The target, a DUF4326 domain-containing protein from Pseudomonadota: MTAPVRLQLSRRRGFDLQAHSRSLNGLAAVVVARPGRWGNPFRIGVDGDRATCVARFAARLEAQPHALDLTVLRGRNLACWCSLDGPCHADVLLARANA

The starting binder, a 125-residue nanobody: DVQLVESGGGLVQPGGSLRLSCAASGFTFSKYIMGWFRQAPGKEREFIGAIYPKGGSTYYAISERGRFTISRDNSKNTLYLQMNSLRPEDTAVYYCAAGRPGRVAPAFVDGWDYWGQGTLVTVSS

A model of the two together, with the target as the first chain:
């Protein structure tokens, strides 16, 4: 099984998320950015720094494991706006959806 | 020639602390996500946490792991794992790993480019 990864969305003209996703590892992508159901409700600068907001997302999901239906995310690359050189709630979703 | 070499393992009493190091060479350490895994006897390799290149931001897989802290020193190409309040169930071989952003999902064993050989931590009275 190919391991799904986190992707970064781009505003660059001509960016095609699914083409990008498939070219990387053959998997389709799902957007997990706000305002969608899988978005991180904890906002950077309001609810903590970037790492803190990701940690709070993880803790909330662990405390309420049925609050989100993650089955559609299984085996899919997950895309968000966050830069790839730092943590993102998408990393939490990847771990939980494919556990 | 890429190398990741863990050190600092050993025997420690329950409730004790231990600091592991991972010395890296042969790649641009500052551009990689660095991670810690462990493997207890008879179990699959378990993700502990990762530290990202930018700003030293961390991600921990296990909620009860407030006992463990990951840090890195890019000037020394060294990754660290501080383990506190150790329990017998923390007994395992501890591995460091290196992966590229966008090519690795931290919780997955697959996709990490480089692995150390491991250091044994035994927590026992």
């Amino acid at each position: 099984m190919t391991a799904p990864v986190r992707l970064q969305l781009s505003r660059r003209r001509g960016f095609d998320l699914q083409a990008h996703s498939r070219s990387l590892n053959g998997l389709a992508a799902v957007v997990v950015a706000r305002p969608g159901r899988w978005g991180n409700p904890f906002r950077i600068g309001v609810d903590g720094d970037r790492a803190t907001c990701v940690a709070r997302f993880a803790a909330r999901l662990e405390a309420q494991p049925h609050a989100l239906d993650l089955t559609v995310l299984r085996g899919r690359n997950l895309a968000c706006w966050c830069s790839l050189d730092g943590p993102c709630h998408a990393d939490v979703l990847l771990a939980r959806a494919n556990a | 020639d890429v190398q990741l070499v863990e050190s600092g393992g050993g025997l420690v009493q329950p409730g004790g602390s231990l600091r592991l190091s991972c010395a890296a060479s042969g790649f641009t350490f500052s551009k990689y996500i660095m991670g810690w895994f462990r493997q207890a006897p008879g179990k699959e390799r378990e993700f502990i946490g990762a530290i990202y290149p930018k700003g030293g931001s961390t991600y921990y897989a296990i909620s009860e792991r407030g006992r463990f802290t990951i840090s890195r020193d890019n000037s020394k190409n060294t990754l660290y794992l501080q383990m506190n309040s150790l329990r017998p169930e923390d007994t395992a071989v501890y591995y460091c790993a290196a992966g590229r952003p966008g090519r690795v999902a931290p919780a997955f064993v697959d996709g990490w480019d480089y692995w150390g050989q491991g250091t044994l931590v035994t927590v026992s009275s």

The site combined a target loop, Leu84 to Pro87, a helix carrying Asp91 to Asn98, and the N-terminal Ala3 and Pro4. The binder's CDR2 lay against the loop and the start of the helix, while CDR3 reached farther along the helix and over to the N-terminus. Numbering ran sequentially along each chain, and residues below are the binder's unless marked as the target's. Every structure and effect on binding came from computational prediction rather than measurement.

The starting design served as the first reference. Against it, the Pro53His+Ala107Leu variant showed far poorer predicted binding. Pro53 in CDR2 had rested on target Asp85, and Ala107 in CDR3 on target Ala95. Both replacements added bulk, but the variant could not be placed reliably, so neither could be blamed alone.

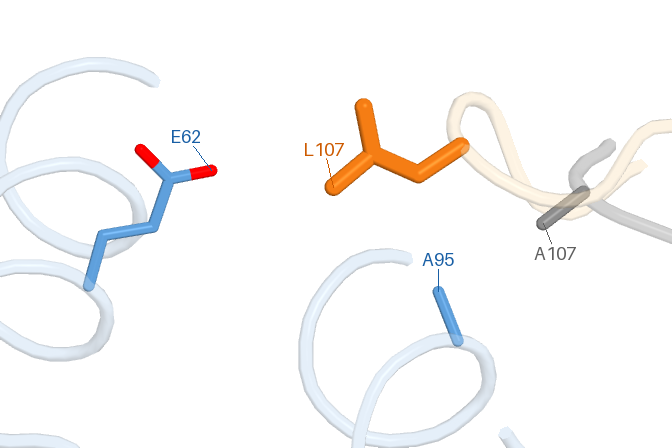
Ala107Leu beside target Glu62 and Ala95, with the old side chain gray, the new one orange and target residues blue. The close-ups each come from a single predicted structure, whose polar contacts are dashed; the text follows the consensus of the predictions, so the two can differ.

In the second step, Pro53His+Pro106Leu lowered predicted binding. His53 still lay against target Asp85, and Leu106 in CDR3 pressed on target Asp91, which the proline had only grazed. However, Lys54 lost its backbone hydrogen bond to target Asp85 and Phe108 left target Leu94, which may have outweighed the gain.

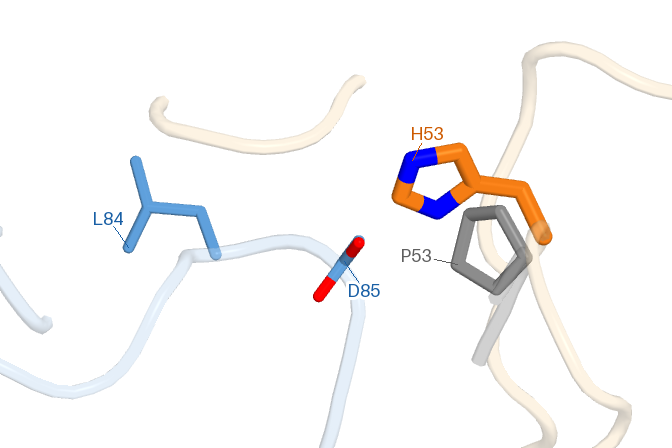
Pro53His beside target Leu84 and Asp85.

Modelled binding after Tyr52Phe+Pro53His+Pro106Leu was better than that of the reference, and all three mutations were carried forward. Only Tyr52Phe separated this variant from the previous one, so removing the hydroxyl made the difference in this background. The ring still covered target Asp85, Gly86 and Pro87 but gave up its hydrogen bond to target Asp91, while Tyr59 gained target Val54. The Lys54 backbone bond and Pro101's packing on target Leu84 were lost. Perhaps the hydroxyl's bond had not repaid the cost of burying a polar group.

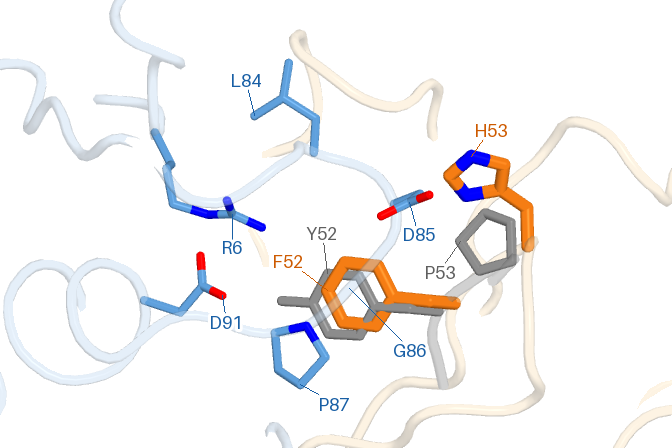
Tyr52Phe+Pro53His with target Asp85, Gly86, Pro87 and Asp91.

Under Phe52Ile+Phe108Leu+Gly111Lys, predicted affinity fell sharply, and no dependable complex emerged. Phe52 had covered the target loop and Phe108 had bridged target Ala3, Pro4, Leu94 and Asn98, whereas Gly111 had made no stable contact. Losing both rings was a plausible cause, though the added charge could have contributed.

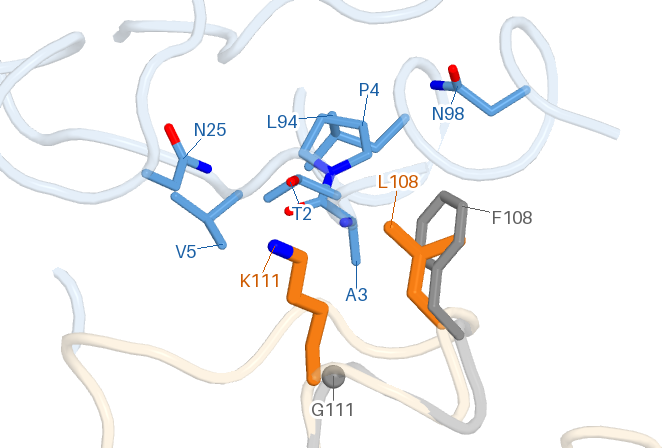
Phe108Leu+Gly111Lys, overlaid on the earlier pose, with target Ala3, Pro4, Leu94 and Asn98.

The calculation for Tyr59Asn+Phe108Gln+Asp110Leu suggested much poorer binding, with the binder's position unresolved. Tyr59 in CDR2 had lain across target Val54, Asp91 and Val92, while Asp110 in CDR3 had merely brushed the target's N-terminus. Polar amides probably made poor substitutes for two rings on largely nonpolar surfaces.

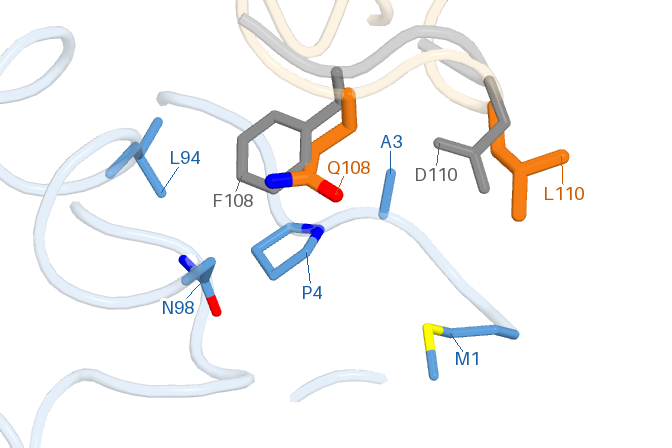
Phe108Gln+Asp110Leu with target Met1, Ala3, Pro4 and Leu94.

The Phe52Tyr+His53Pro+Ser57Tyr variant showed far weaker computed binding. Tyr52 regained its hydrogen bond to target Asp91, and Tyr57 reached beyond the serine's contact with target Pro87 to target Ala51, Val54 and Ala55. Framework Arg65 even formed a salt bridge with target Glu62. But Pro53, Tyr59 and Leu106 loosened from target Asp85, Val54 and Asp91, respectively, so the new contacts may have displaced more useful ones.

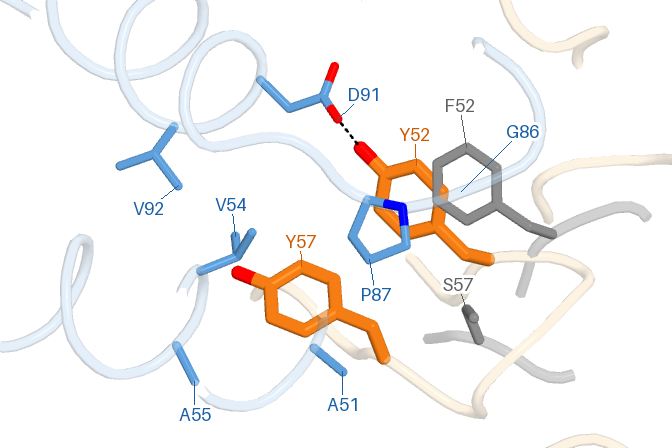
Phe52Tyr+Ser57Tyr with target Ala51, Val54, Ala55, Pro87 and Asp91.

Next, Arg103Lys+Val104Thr lowered predicted binding. Both CDR3 positions skimmed target Val5 before and after, and the lysine lost the arginine's faint contact with target Leu24. Such small differences did not clearly explain the result.

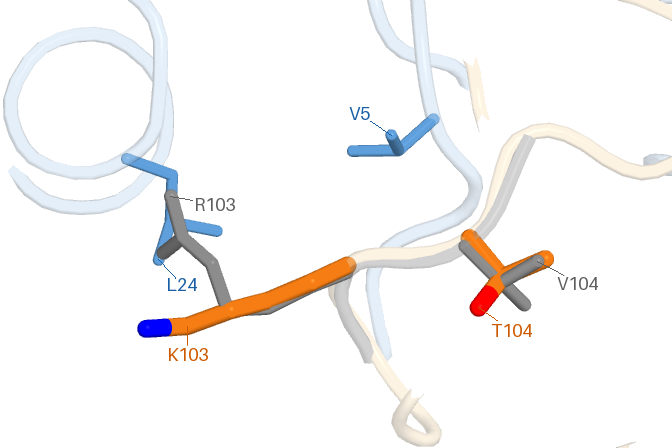
Arg103Lys+Val104Thr beside target Val5 and Leu24.

Expected binding after Phe52Tyr+Tyr59Trp+Asp110Trp was far worse than that of the reference. The mutations returned a hydroxyl beside the target loop, enlarged the ring lying on target Val54 and Val92, and added bulk near the target's N-terminus. Without a trustworthy structure, the cause remained open.

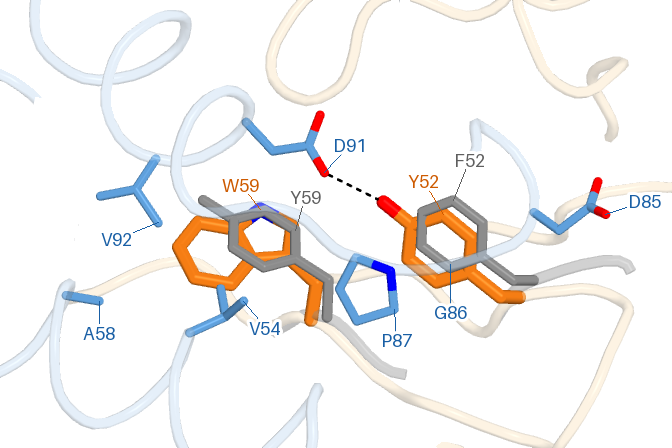
Phe52Tyr+Tyr59Trp with target Val54, Pro87, Asp91 and Val92.

Under Tyr59Thr+Gly102Phe+Arg103Trp, modelled affinity dropped steeply, and the binder found no settled position. Threonine removed the ring from target Val54 and Val92, while two large aromatics entered a stretch of CDR3 that had lightly touched target Val5 and Leu24. Either lost packing or crowding could have been responsible.

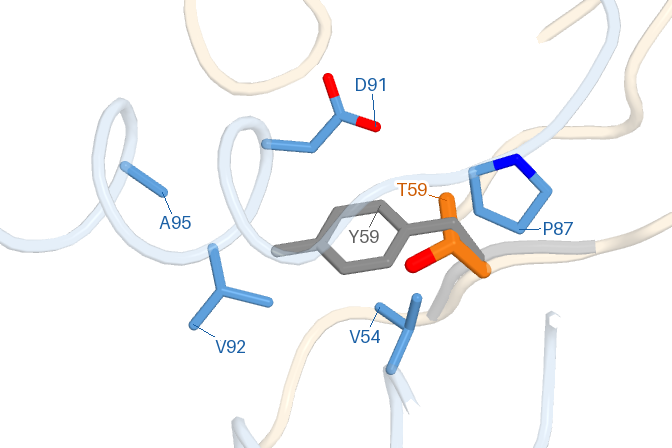
Tyr59Thr, overlaid on the earlier pose, with target Val54, Asp91 and Val92.

The prediction for Pro101Ile+Val104Leu+Ala105His pointed to much poorer binding and gave no reliable arrangement. The original residues had only grazed target Leu84 and the target's Ala3 to Val5 segment. Larger side chains, or the loss of proline's rigidity, may have disturbed the shape of CDR3.

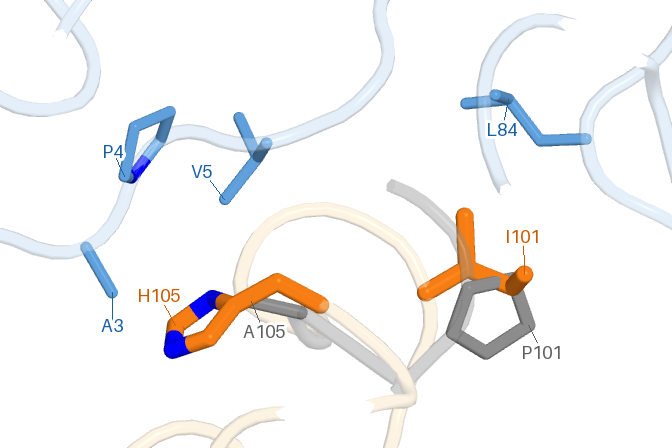
Pro101Ile+Ala105His with target Ala3, Pro4, Val5 and Leu84.

The Gly102Tyr+Val104Leu+Phe108Tyr variant showed far poorer predicted binding. Positions 102 and 104 stayed peripheral. Tyr108 kept its packing on target Asn98 and hydrogen-bonded to the backbone of target Leu94, Asn98 and Ala99, but no longer covered target Ala3, Pro4 and Leu94. That patch seemed to favor nonpolar cover, although the mutation was not tested alone.

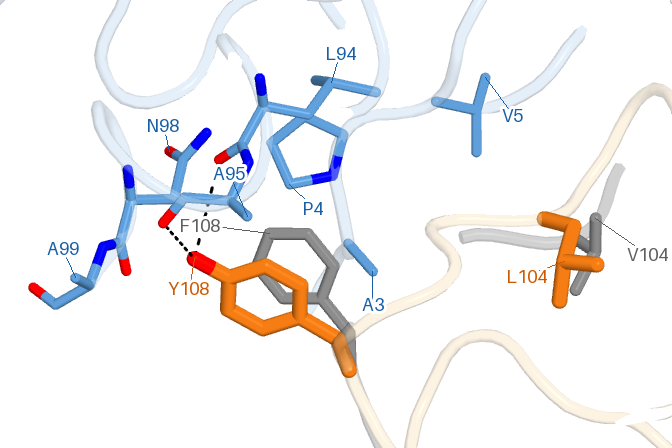
Val104Leu+Phe108Tyr with target Val5, Leu94, Asn98 and Ala99.

In the following step, His53Lys+Tyr59Lys greatly lowered computed binding and left the complex undefined. The original rings had touched target Asp85 and Asp91, respectively, so lysines might have looked complementary. Tyr59 had also covered target valines, however, and a flexible charged chain probably could not replace that packing.

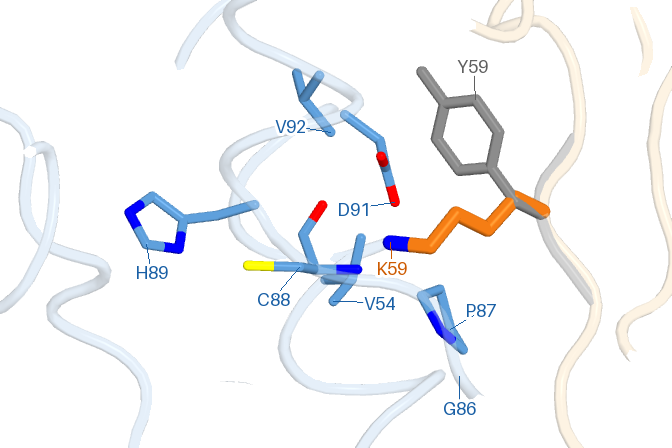
Tyr59Lys, overlaid on the earlier pose, with target Val54, Asp91 and Val92.

Predicted binding after Phe52Tyr+Leu106Pro+Asp110Gly was far below that of the reference. Tyr52 again hydrogen-bonded to target Asp91, but Pro106 scarcely reached that residue, and Gly110 lost the aspartate's light touch on the target's N-terminus. The recovered bond apparently could not compensate for the other changes.

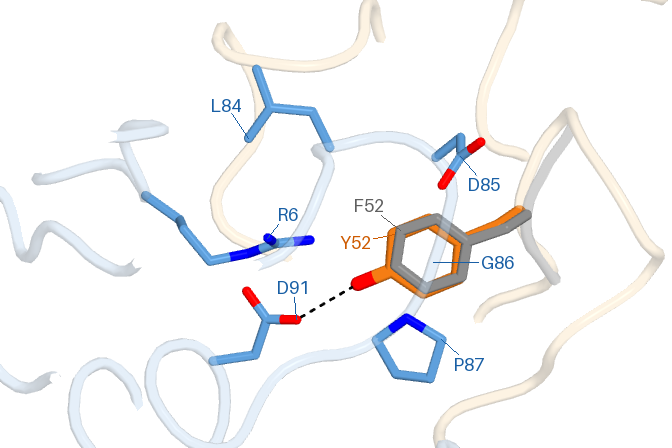
Phe52Tyr with target Asp85, Gly86, Pro87 and Asp91.

Under Ala107Leu+Phe108Val+Asp113Ala, predicted affinity moved upward, making this variant the reference. Leu107 spread from target Ala95 onto target Asp91 and Val92. Val108 vacated the phenylalanine's patch and settled on target Ala95, while position 113 stayed off the interface. Tyr59 traded target Val92 for target Ala55, and Pro101 regained target Leu84. Since Leu107 had appeared in a losing variant in the first step, its fit on the helix may have depended on a smaller neighbor or the other accumulated mutations.

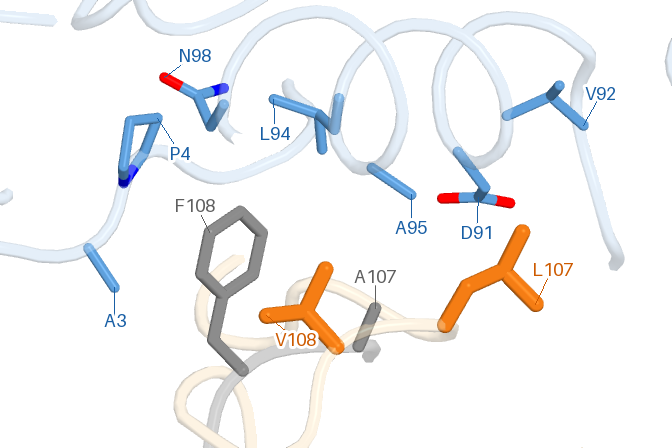
Ala107Leu+Phe108Val with target Asp91, Val92, Leu94 and Ala95.

Modelling Ser57Asp+Pro101His+Ala105Asp suggested much poorer binding, without a credible bound structure. Ser57 had bordered target Asp85, Pro101 had rested on target Leu84, and Ala105 had skimmed target Pro4 and Leu94. Placing one carboxylate near an acid and another near nonpolar side chains was plausibly costly.

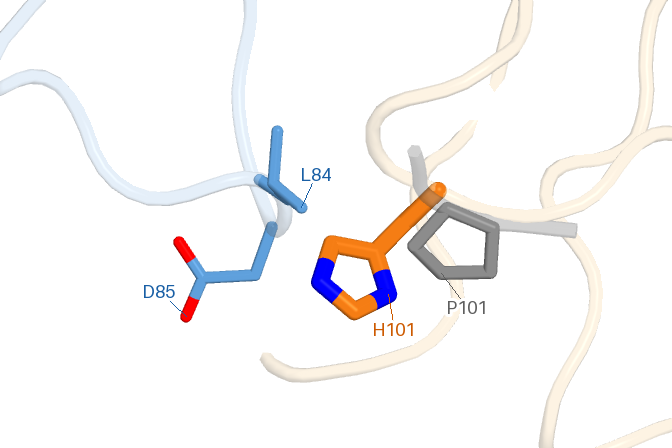
Pro101His, overlaid on the earlier pose, with target Leu84 and Asp85.

Then Ser57Ala+Asp110Trp raised predicted binding, and both mutations joined the reference. Ala57 brushed the target loop just as serine had. Whereas Asp110 had hardly reached target Ala3, Trp110 covered target Ala3, Pro4 and Leu94, although Pro101 slipped off target Leu84. Refilling the patch vacated by Phe108 seemed the likelier source of the gain, but neither mutation was isolated. The earlier, losing Trp110 variant had still carried Phe108, along with two CDR2 mutations.

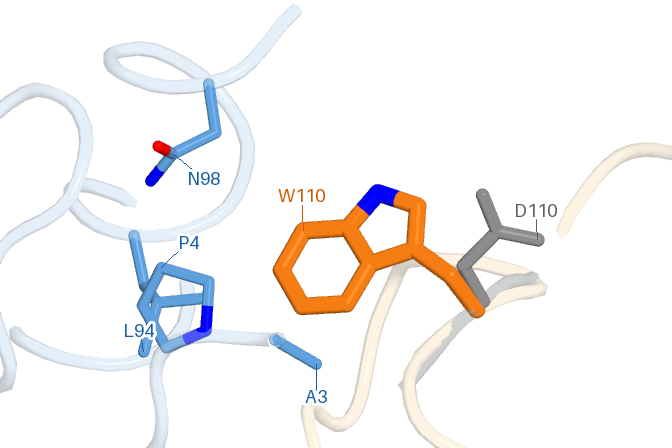
Asp110Trp with target Ala3, Pro4, Leu94 and Asn98.

Computed binding after Phe52Tyr+Trp110Asp was far worse than that of the reference, and the binder's placement became uncertain. These reversions put the hydroxyl back beside the target loop and replaced the indole on target Ala3, Pro4 and Leu94 with a short acid. The result was consistent with a nonpolar preference at either position or both.

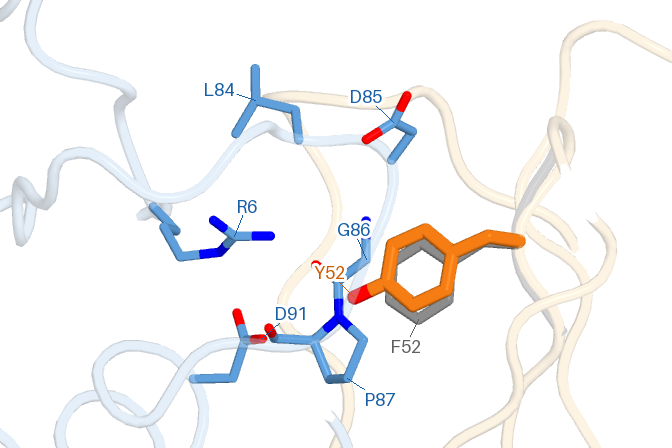
Phe52Tyr, overlaid on the earlier pose, with target Asp85, Gly86, Pro87 and Asp91.

Under Phe52Gly+Ala57Arg+Arg103Leu, expected affinity fell a long way, with no convincing complex. Glycine removed the ring from the target loop, Arg57 brought bulk and charge beside it, and leucine replaced an arginine that by then lay against target Leu24. Any of these could have contributed.

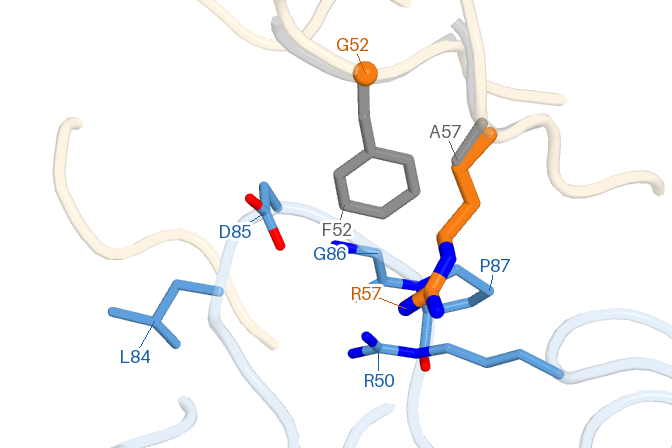
Phe52Gly+Ala57Arg, overlaid on the earlier pose, with target Arg50, Asp85, Gly86 and Pro87.

The best design overall came from the sixteenth step: DVQLVESGGGLVQPGGSLRLSCAASGFTFSKYIMGWFRQAPGKEREFIGAIFHKGGATYYAISERGRFTISRDNSKNTLYLQMNSLRPEDTAVYYCAAGRPGRVALLVVWGWAYWGQGTLVTVSS

It carried Tyr52Phe+Pro53His+Ser57Ala+Pro106Leu+Ala107Leu+Phe108Val+Asp110Trp+Asp113Ala. Its interface was modelled with confidence, and its predicted binding was far better than that of the starting nanobody.

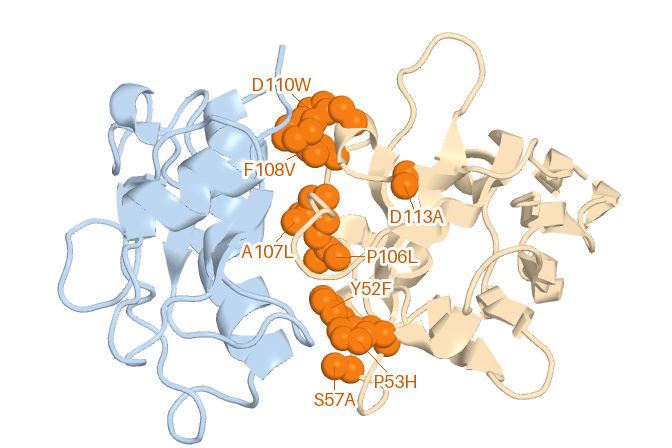
The final complex, with the target pale blue, the binder pale orange and side chains that differ from the start as orange spheres.

The predictions favored nonpolar packing across this site. On the target loop, that meant phenylalanine at 52, with His53 and Lys54 against target Asp85 and a small residue at 57. Tyr59 linked target Pro87 to target Val54 and Ala55, while framework Ile62 met target Ala58 and Ala59. In CDR3, the aliphatic Leu106, Leu107 and Val108 covered target Asp91, Val92 and Ala95, and Arg103 reached target Leu24. The target's Ala3, Pro4 and Leu94 patch suited a large aromatic, supplied in the best design by Trp110.

The predictions disfavored variants that replaced Tyr59, removed the ring or restored the hydroxyl at 52, put charge or bulk at 57, or enlarged residues 101 to 105. Those mutations came in combinations, so each warning was tentative. Extra hydrogen bonds did not rescue variants that gave up packing elsewhere.